Point mutations in a minibinder against a DUF2867 domain-containing protein

The target is a DUF2867 domain-containing protein from Amycolatopsis.

Target sequence: MELTGADVDNIPRRNVRVPVREFARVWYVAEQGLDADPRSWALFGVAQTCRWLACATVRPTGQRPYLAGAPVTGRFGLAHEETIEAEAIAADVLLFRRPVPLWLQDRPGWALSVHRTFSWAWHKSGILPVEIPAGTPGG

Starting binder sequence: MSKEELLFEILDFRTKVQFFKFFYDRLERKAKKGSSSDTFKALLSLVEEIAEELVPQGVIIEEEIEKRQ

Predicted complex (target, then binder):
Amino acid sequence: MELTGADVDNIPRRNVRVPVREFARVWYVAEQGLDADPRSWALFGVAQTCRWLACATVRPTGQRPYLAGAPVTGRFGLAHEETIEAEAIAADVLLFRRPVPLWLQDRPGWALSVHRTFSWAWHKSGILPVEIPAGTPGG
Amino acid sequence: MSKEELLFEILDFRTKVQFFKFFYDRLERKAKKGSSSDTFKALLSLVEEIAEELVPQGVIIEEEIEKRQ
């Protein structure tokens, strides 16, 4: 999606445990990176998870806006503490599922990126789920 | 299939529906801008790949649900 100031302003503070400015920067980088690499399952996993944590409204051209869905379960409703914890667990279950399903094997980095975004933004552990290019506005 | 296996199939199906919605939104934006680039072709291919998985999976799920009625 094309991020606006309103999308950033509307990020629920309770949904991210890192500074909101840094979360928005990661979200922006993931969304923009998909323009350059539209088949990146890793960038998609980050963008998808950021949209849900942000309770983002997706605005299709000429269609009704809709709330971003949960990255793994697709559950309806806004992300909040209990559903964020449940979704992070769902991502872990999927990431460590054995044997690895073929549909996951065909999408390298997606499950890991969802896990890493939750780990960074919610659990405050691990590293940034994307690389921030030099010259990107630091908020 | 077992009840547990059917629940996993439904969950996997829901995950892939989220993939479809995400890439379809991007594809629609590129079509509006009049893009004929490699980006548009890549997005179209992704959307088609996901749809080709979802359709037969949906049929399987429907058949398994009907068996239980």

Every structure and effect on binding reported here comes from computation, not experiment.

The variant with phenylalanine in place of binder Leu46 seems, by prediction, to bind less strongly than the starting design, which serves as the reference. Both side chains rest against target Arg39 and Trp41, but binder Glu49 loses its salt bridge to target Arg39, and binder Arg29 its hydrogen bond to the backbone of target Arg59. The ring finds no new partner and may be too bulky for this spot on the second helix.

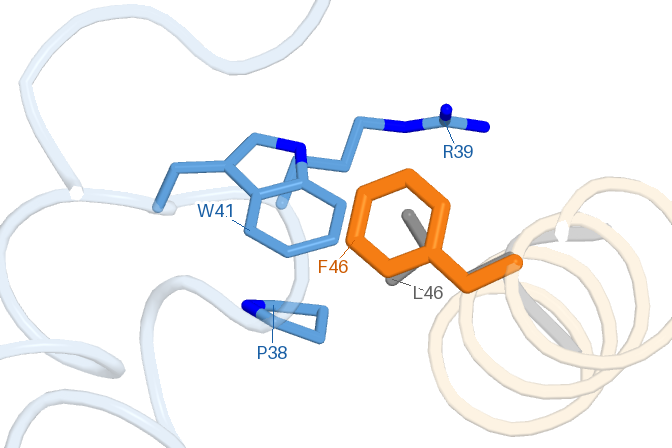
Phenylalanine (orange) in place of binder Leu46 (gray), with target Pro38, Arg39 and Trp41 in blue. Throughout, dashed lines are the polar contacts of just the one model drawn; the text counts only contacts that most of the models share.

With leucine in place of Lys21, on the first helix, the binder is predicted to match the reference. Lysine lies against target Tyr66, whereas leucine only grazes it. A new contact between binder Asp25 and target Val58 may offset the loss.

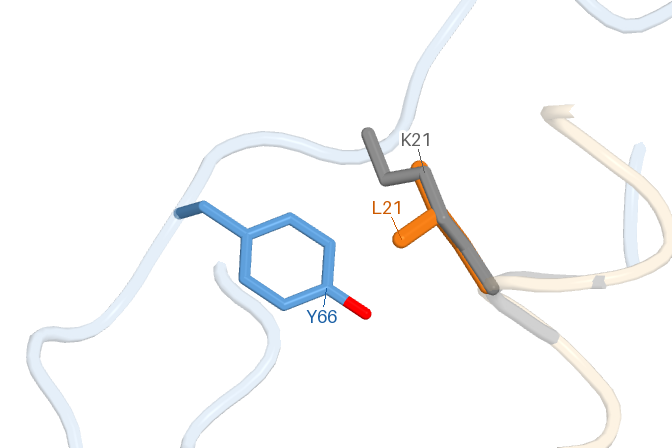
Leucine in place of binder Lys21, with target Tyr66.

For lysine in place of binder Val59, the model indicates severely impaired binding. Neither residue makes lasting contact with the target, so the contacts do not explain the result. A charge here may disturb the packing of the binder's second helix.

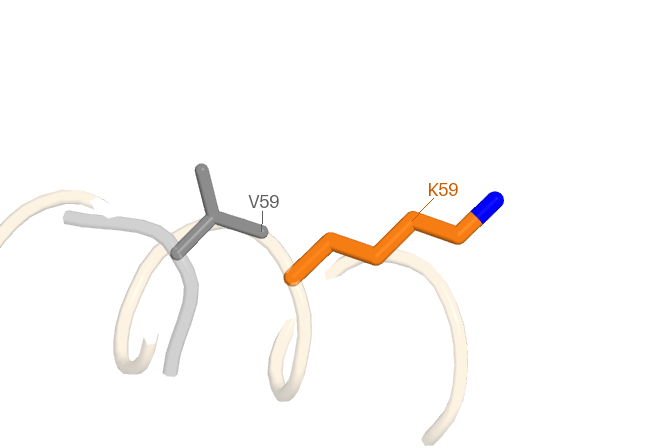
Lysine in place of binder Val59, with no target residue near enough to show.

Relative to the reference, tryptophan in place of binder Leu46 makes the predicted interaction much weaker. The variant cannot be placed reliably on the target, so its contacts are unknown. The large indole plausibly does not fit where leucine meets target Arg39 and Trp41.

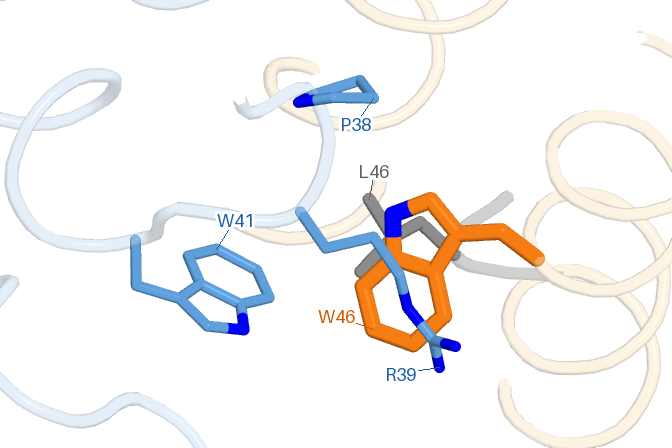
Tryptophan in place of binder Leu46, with target Pro38, Arg39 and Trp41.

The variant with asparagine in place of binder Lys16 appears in the model to bind far less strongly than the reference. Lysine extends from the first helix to lie against target Trp103, while the variant has no dependable bound structure. Asparagine may be too short to cover the indole, and it is also less favorable in a helix.

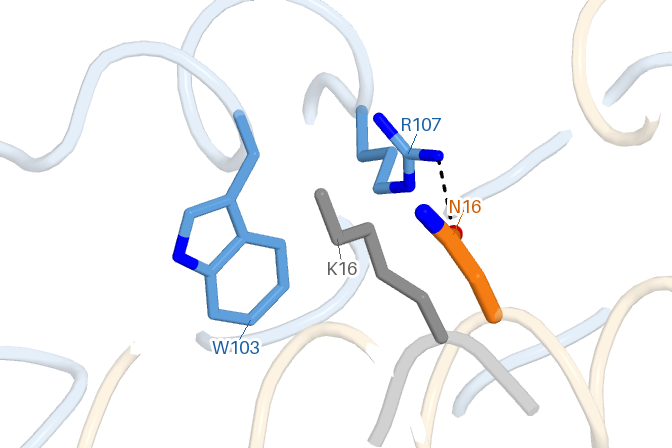
Asparagine in place of binder Lys16, with target Trp103 and Arg107.

With aspartate in place of Arg26, the binder is computed to perform on a par with the reference. This first-helix arginine forms salt bridges with target Glu31 and Asp35 and touches target Leu34, but sits near the like charge of target Arg51. Aspartate instead pairs with that Arg51 and hydrogen bonds to the backbone of target Met1, while binder Lys30 takes up target Asp35. The mixed charges of this patch apparently allow one set of pairings to replace another.

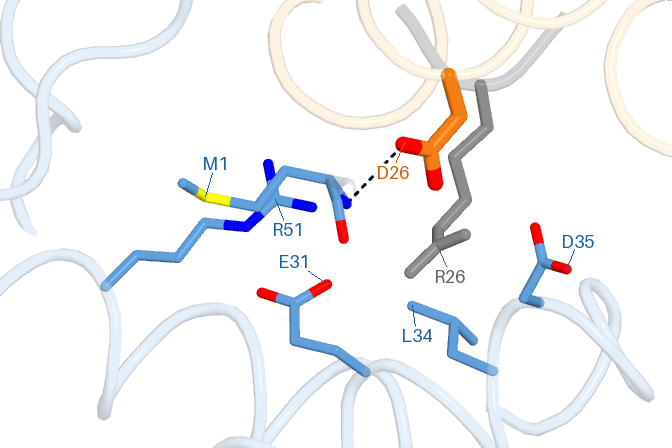
Aspartate in place of binder Arg26, with target Met1, Glu31, Leu34, Asp35 and Arg51.

The model returns sharply reduced binding for glutamine in place of binder Glu53. In the reference, this second-helix glutamate pairs with target Arg107 despite the nearby negative charge of target Asp106. The variant's placement is uncertain, but because glutamine is similar in size, the missing charge is the likely cause.

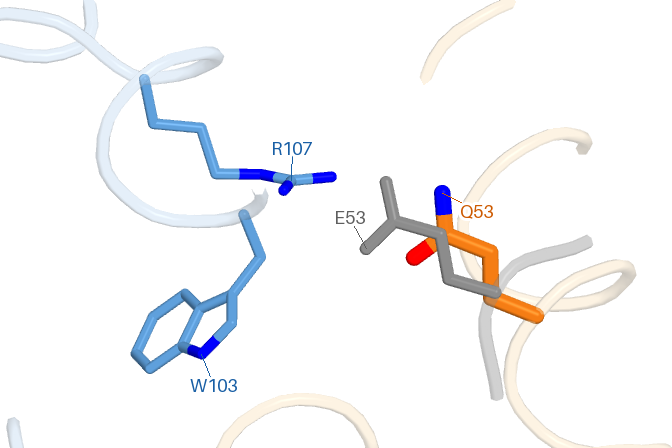
Glutamine in place of binder Glu53, laid onto the earlier design's pose, with target Trp103 and Arg107.

Compared with the reference, alanine in place of binder Arg26 leaves the predicted interaction essentially unchanged. Alanine keeps none of the arginine's contacts, but binder Lys30 again pairs with target Asp35, which may compensate. The salt bridge from binder Glu49 to target Arg39 also disappears, without an evident net cost.

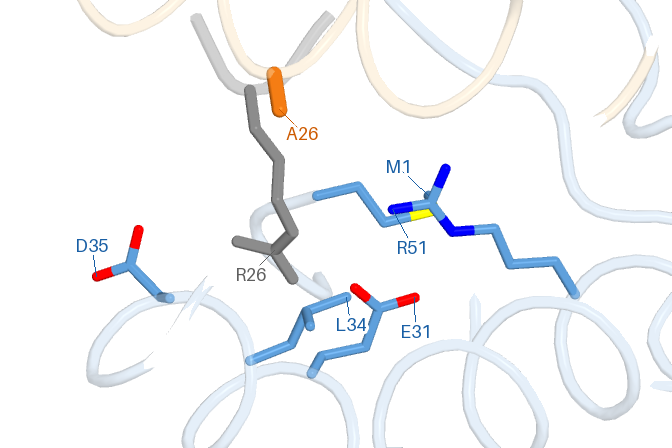
Alanine in place of binder Arg26, with target Glu31, Leu34, Asp35 and Arg51.

It seems from the prediction that the variant with aspartate in place of binder Glu49 binds much less strongly than the reference. Glutamate reaches from the second helix to target Arg39, whereas the shorter aspartate holds no stable contact. Reach may matter, but the lost salt bridge is an incomplete explanation, since the Ala26 variant tolerates the same loss.

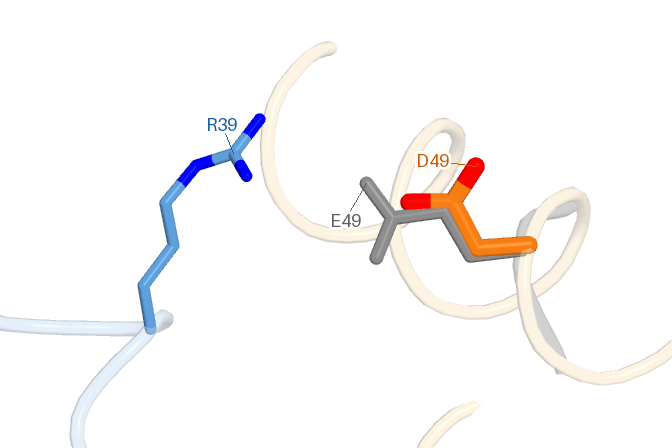
Aspartate in place of binder Glu49, with target Arg39.

With tyrosine in place of Glu53, the binder is predicted to fall far short of the reference. No trustworthy arrangement of the complex emerges. Like glutamine, tyrosine cannot form a salt bridge with target Arg107, which supports the inference that this position needs a negative charge.

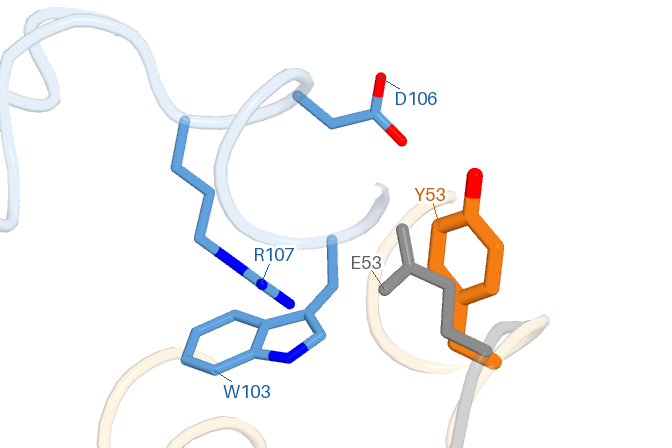
Tyrosine in place of binder Glu53, with target Trp103, Asp106 and Arg107.

Modelling of lysine in place of binder Glu49 gives greatly impaired binding. The new contacts cannot be assigned with confidence. The mutation puts a positive charge where glutamate pairs with target Arg39, so repulsion is a reasonable explanation.

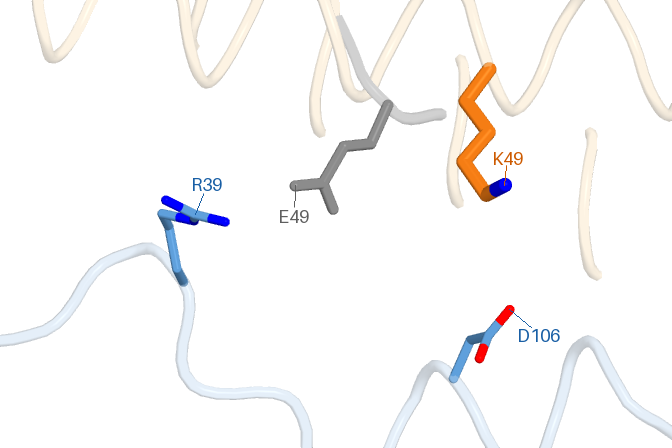
Lysine in place of binder Glu49, with target Arg39 and Asp106.

Relative to the reference, alanine in place of binder Arg14 makes the computed interaction neither noticeably stronger nor weaker. The arginine, on the first helix, hydrogen bonds to the backbone of target Thr73, while alanine only brushes target Val72 and Thr73. That bond appears to contribute little.

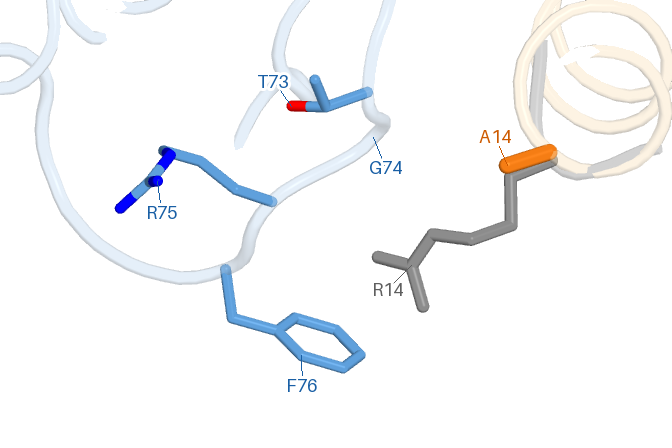
Alanine in place of binder Arg14, with target Thr73, Gly74, Arg75 and Phe76.

The variant with arginine in place of binder Lys16 is expected to bind about as strongly as the reference. Arginine lies against target Trp103 just as lysine does. Together with the asparagine result, this suggests that the indole suits a long, positively charged neighbor, although length and charge are not tested separately.

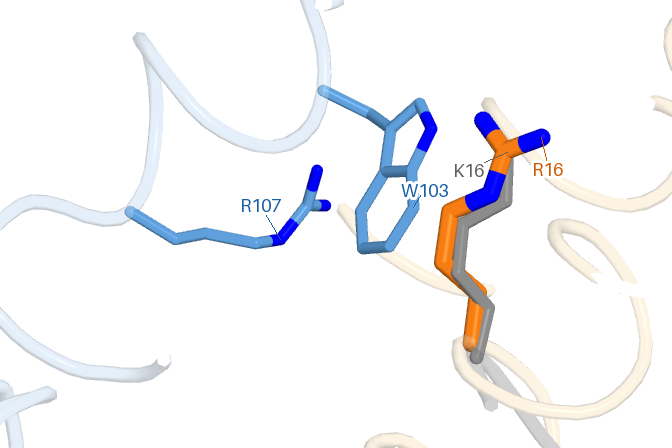
Arginine in place of binder Lys16, with target Trp103 and Arg107.

With glutamine in place of Leu46, the binder roughly equals the reference in predicted binding. Glutamine gives up the contact with target Arg39 and only skims target Trp41. The bonds from binder Arg29 and Glu49 that are lost with phenylalanine are lost here too, so ring bulk is the more likely reason for the aromatic penalties.

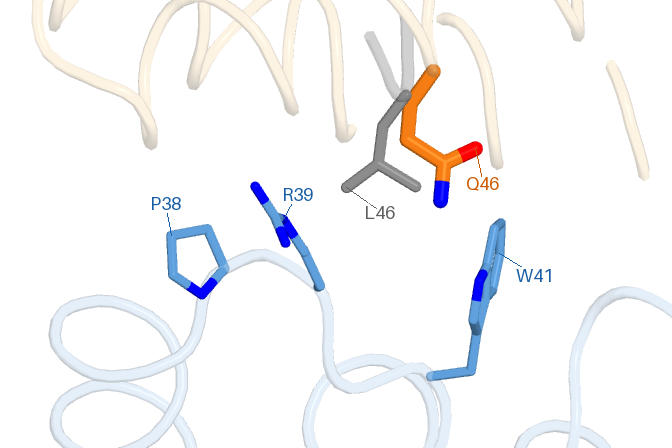
Glutamine in place of binder Leu46, with target Pro38, Arg39 and Trp41.

For glutamine in place of binder Phe8, the model indicates improved binding. Both residues sit against target Arg97 from the early part of the first helix, and no change in contacts accounts for the gain. A polar amide may simply suit this charged neighbor better than a phenyl ring does. The mutation is carried forward, and this variant becomes the reference.

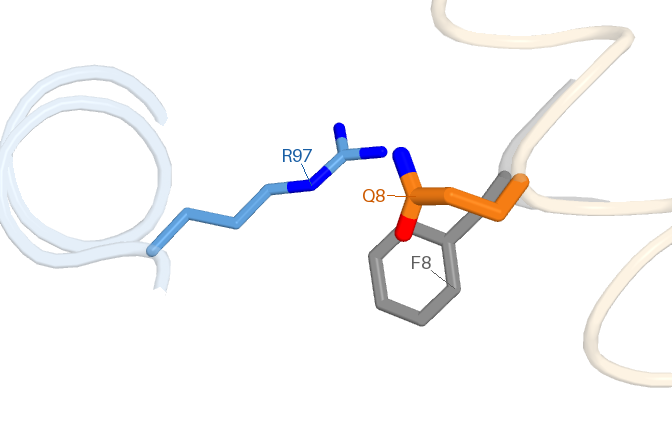
Glutamine in place of binder Phe8, with target Arg97.

Against the new reference, tyrosine in place of binder Arg26 makes the predicted interaction far weaker. The variant has no reliable bound arrangement. Losing the arginine's salt bridges to target Glu31 and Asp35 is unlikely to be the whole cause, because alanine and aspartate are tolerated in the starting design. The rigid ring may crowd the patch.

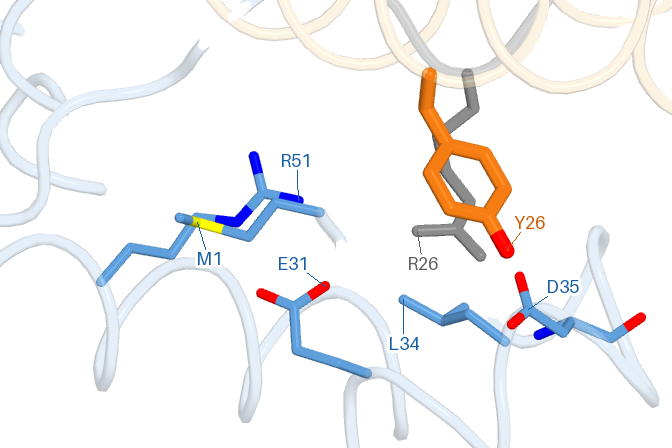
Tyrosine in place of binder Arg26, laid onto the earlier design's pose, with target Glu31, Leu34, Asp35 and Arg51.

The variant with valine in place of binder Arg26 appears, as modelled, to bind much less strongly than the reference. Valine trades the arginine's contacts for a marginal one with target Pro38. Binder Phe22 also loses target Ala47, binder Leu46 loses target Arg39, and binder Lys33 no longer pairs with target Glu2. Unlike alanine, valine branches next to the backbone, which may strain the helix or shift its seating.

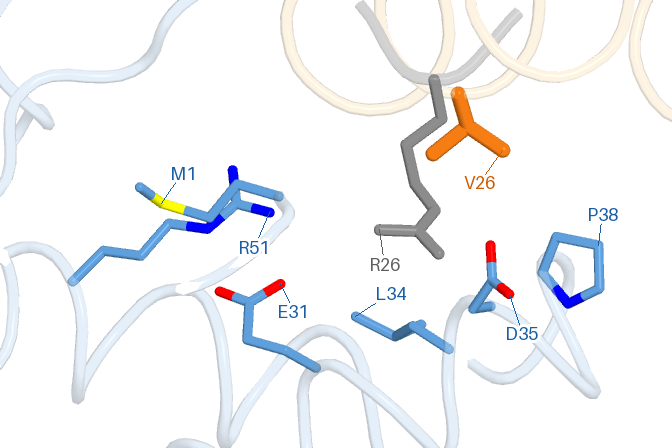
Valine in place of binder Arg26, with target Glu31, Leu34, Asp35, Pro38 and Arg51.

With tyrosine in place of Leu46, the binder is predicted to underperform the reference. Tyrosine retains the contacts with target Arg39 and Trp41 and adds hydrogen bonds to the backbone of the former and to the latter. However, salt bridges from binder Arg26 to target Glu31 and from binder Glu49 to target Arg39 are lost. An aromatic ring again seems hard to accommodate, even when it makes extra local bonds.

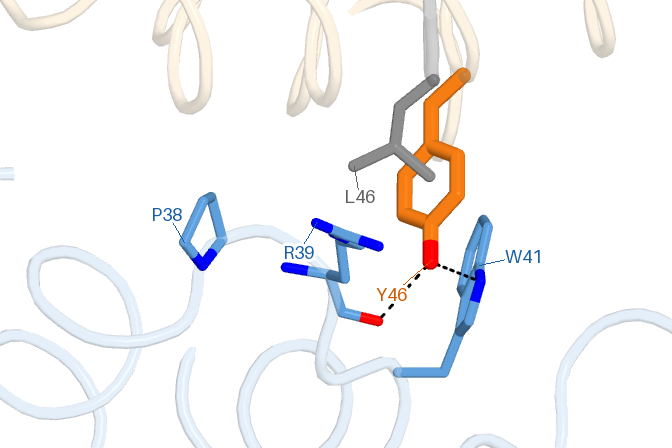
Tyrosine in place of binder Leu46, with target Pro38, Arg39 and Trp41.

The model returns stronger binding for asparagine in place of binder Asp25. This first-helix position shifts its contact along a target loop, from Pro60 to Val58. One turn away, binder Arg29 exchanges its hydrogen bond to the backbone of target Arg59 for a salt bridge with target Glu2. Removing the neighboring negative charge may free Arg29 for that pairing. The mutation is kept alongside Gln8.

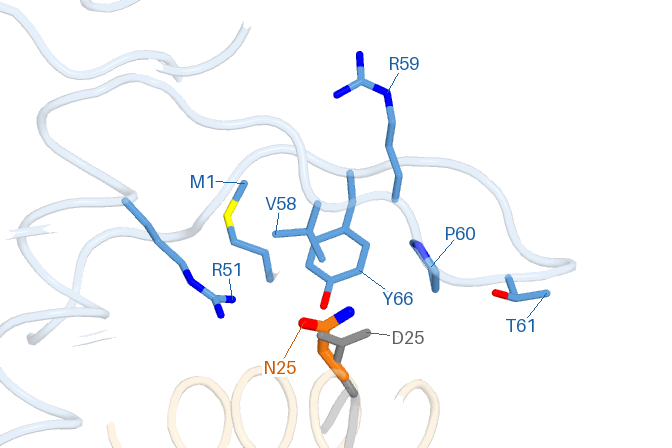
Asparagine in place of binder Asp25, with target Val58, Arg59, Pro60, Thr61 and Tyr66.

The best design overall carries glutamine in place of Phe8 and asparagine in place of Asp25. It is predicted to bind better than the starting design, and its interface is modelled with confidence.

Final binder sequence: MSKEELLQEILDFRTKVQFFKFFYNRLERKAKKGSSSDTFKALLSLVEEIAEELVPQGVIIEEEIEKRQ

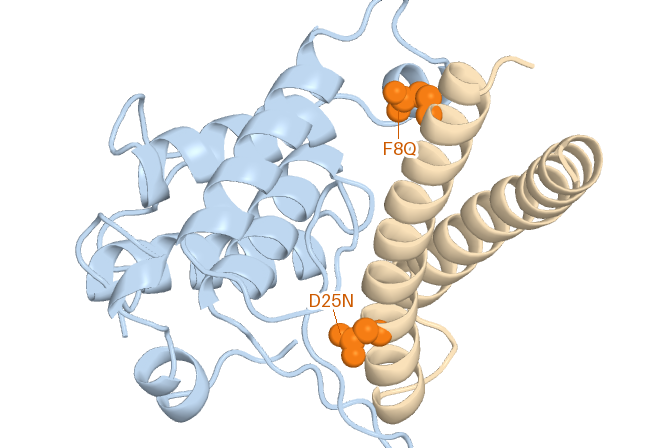
The final complex, with the target in pale blue, the binder in pale orange and the side chains that differ from the start as orange spheres.

The predictions favor a binder whose first helix presents an aromatic core. Binder Phe19, Phe22 and Phe23 together cover a target surface that includes Leu34, Trp41, Phe44, Trp103 and Trp110, flanked by binder Asp12 pairing with target Arg97 and binder Thr15 bonding to the backbone of target Val72. No variant alters these positions, so their importance is inferred from the structures alone. Around this core, the predictions favor lysine or arginine at binder position 16 against target Trp103, glutamate at binder positions 49 and 53 facing target Arg39 and Arg107, and neutral amides at binder positions 8 and 25 beside target Arg97 and Val58.

Within the binder, position 14 tolerates alanine, 21 tolerates leucine, 26 accepts arginine, aspartate or alanine, and 46 accepts leucine or glutamine. The predictions argue against aromatic rings at 46, tyrosine or valine at 26, asparagine at 16, lysine at 59, shortening or reversing the charge of Glu49, and neutralizing Glu53.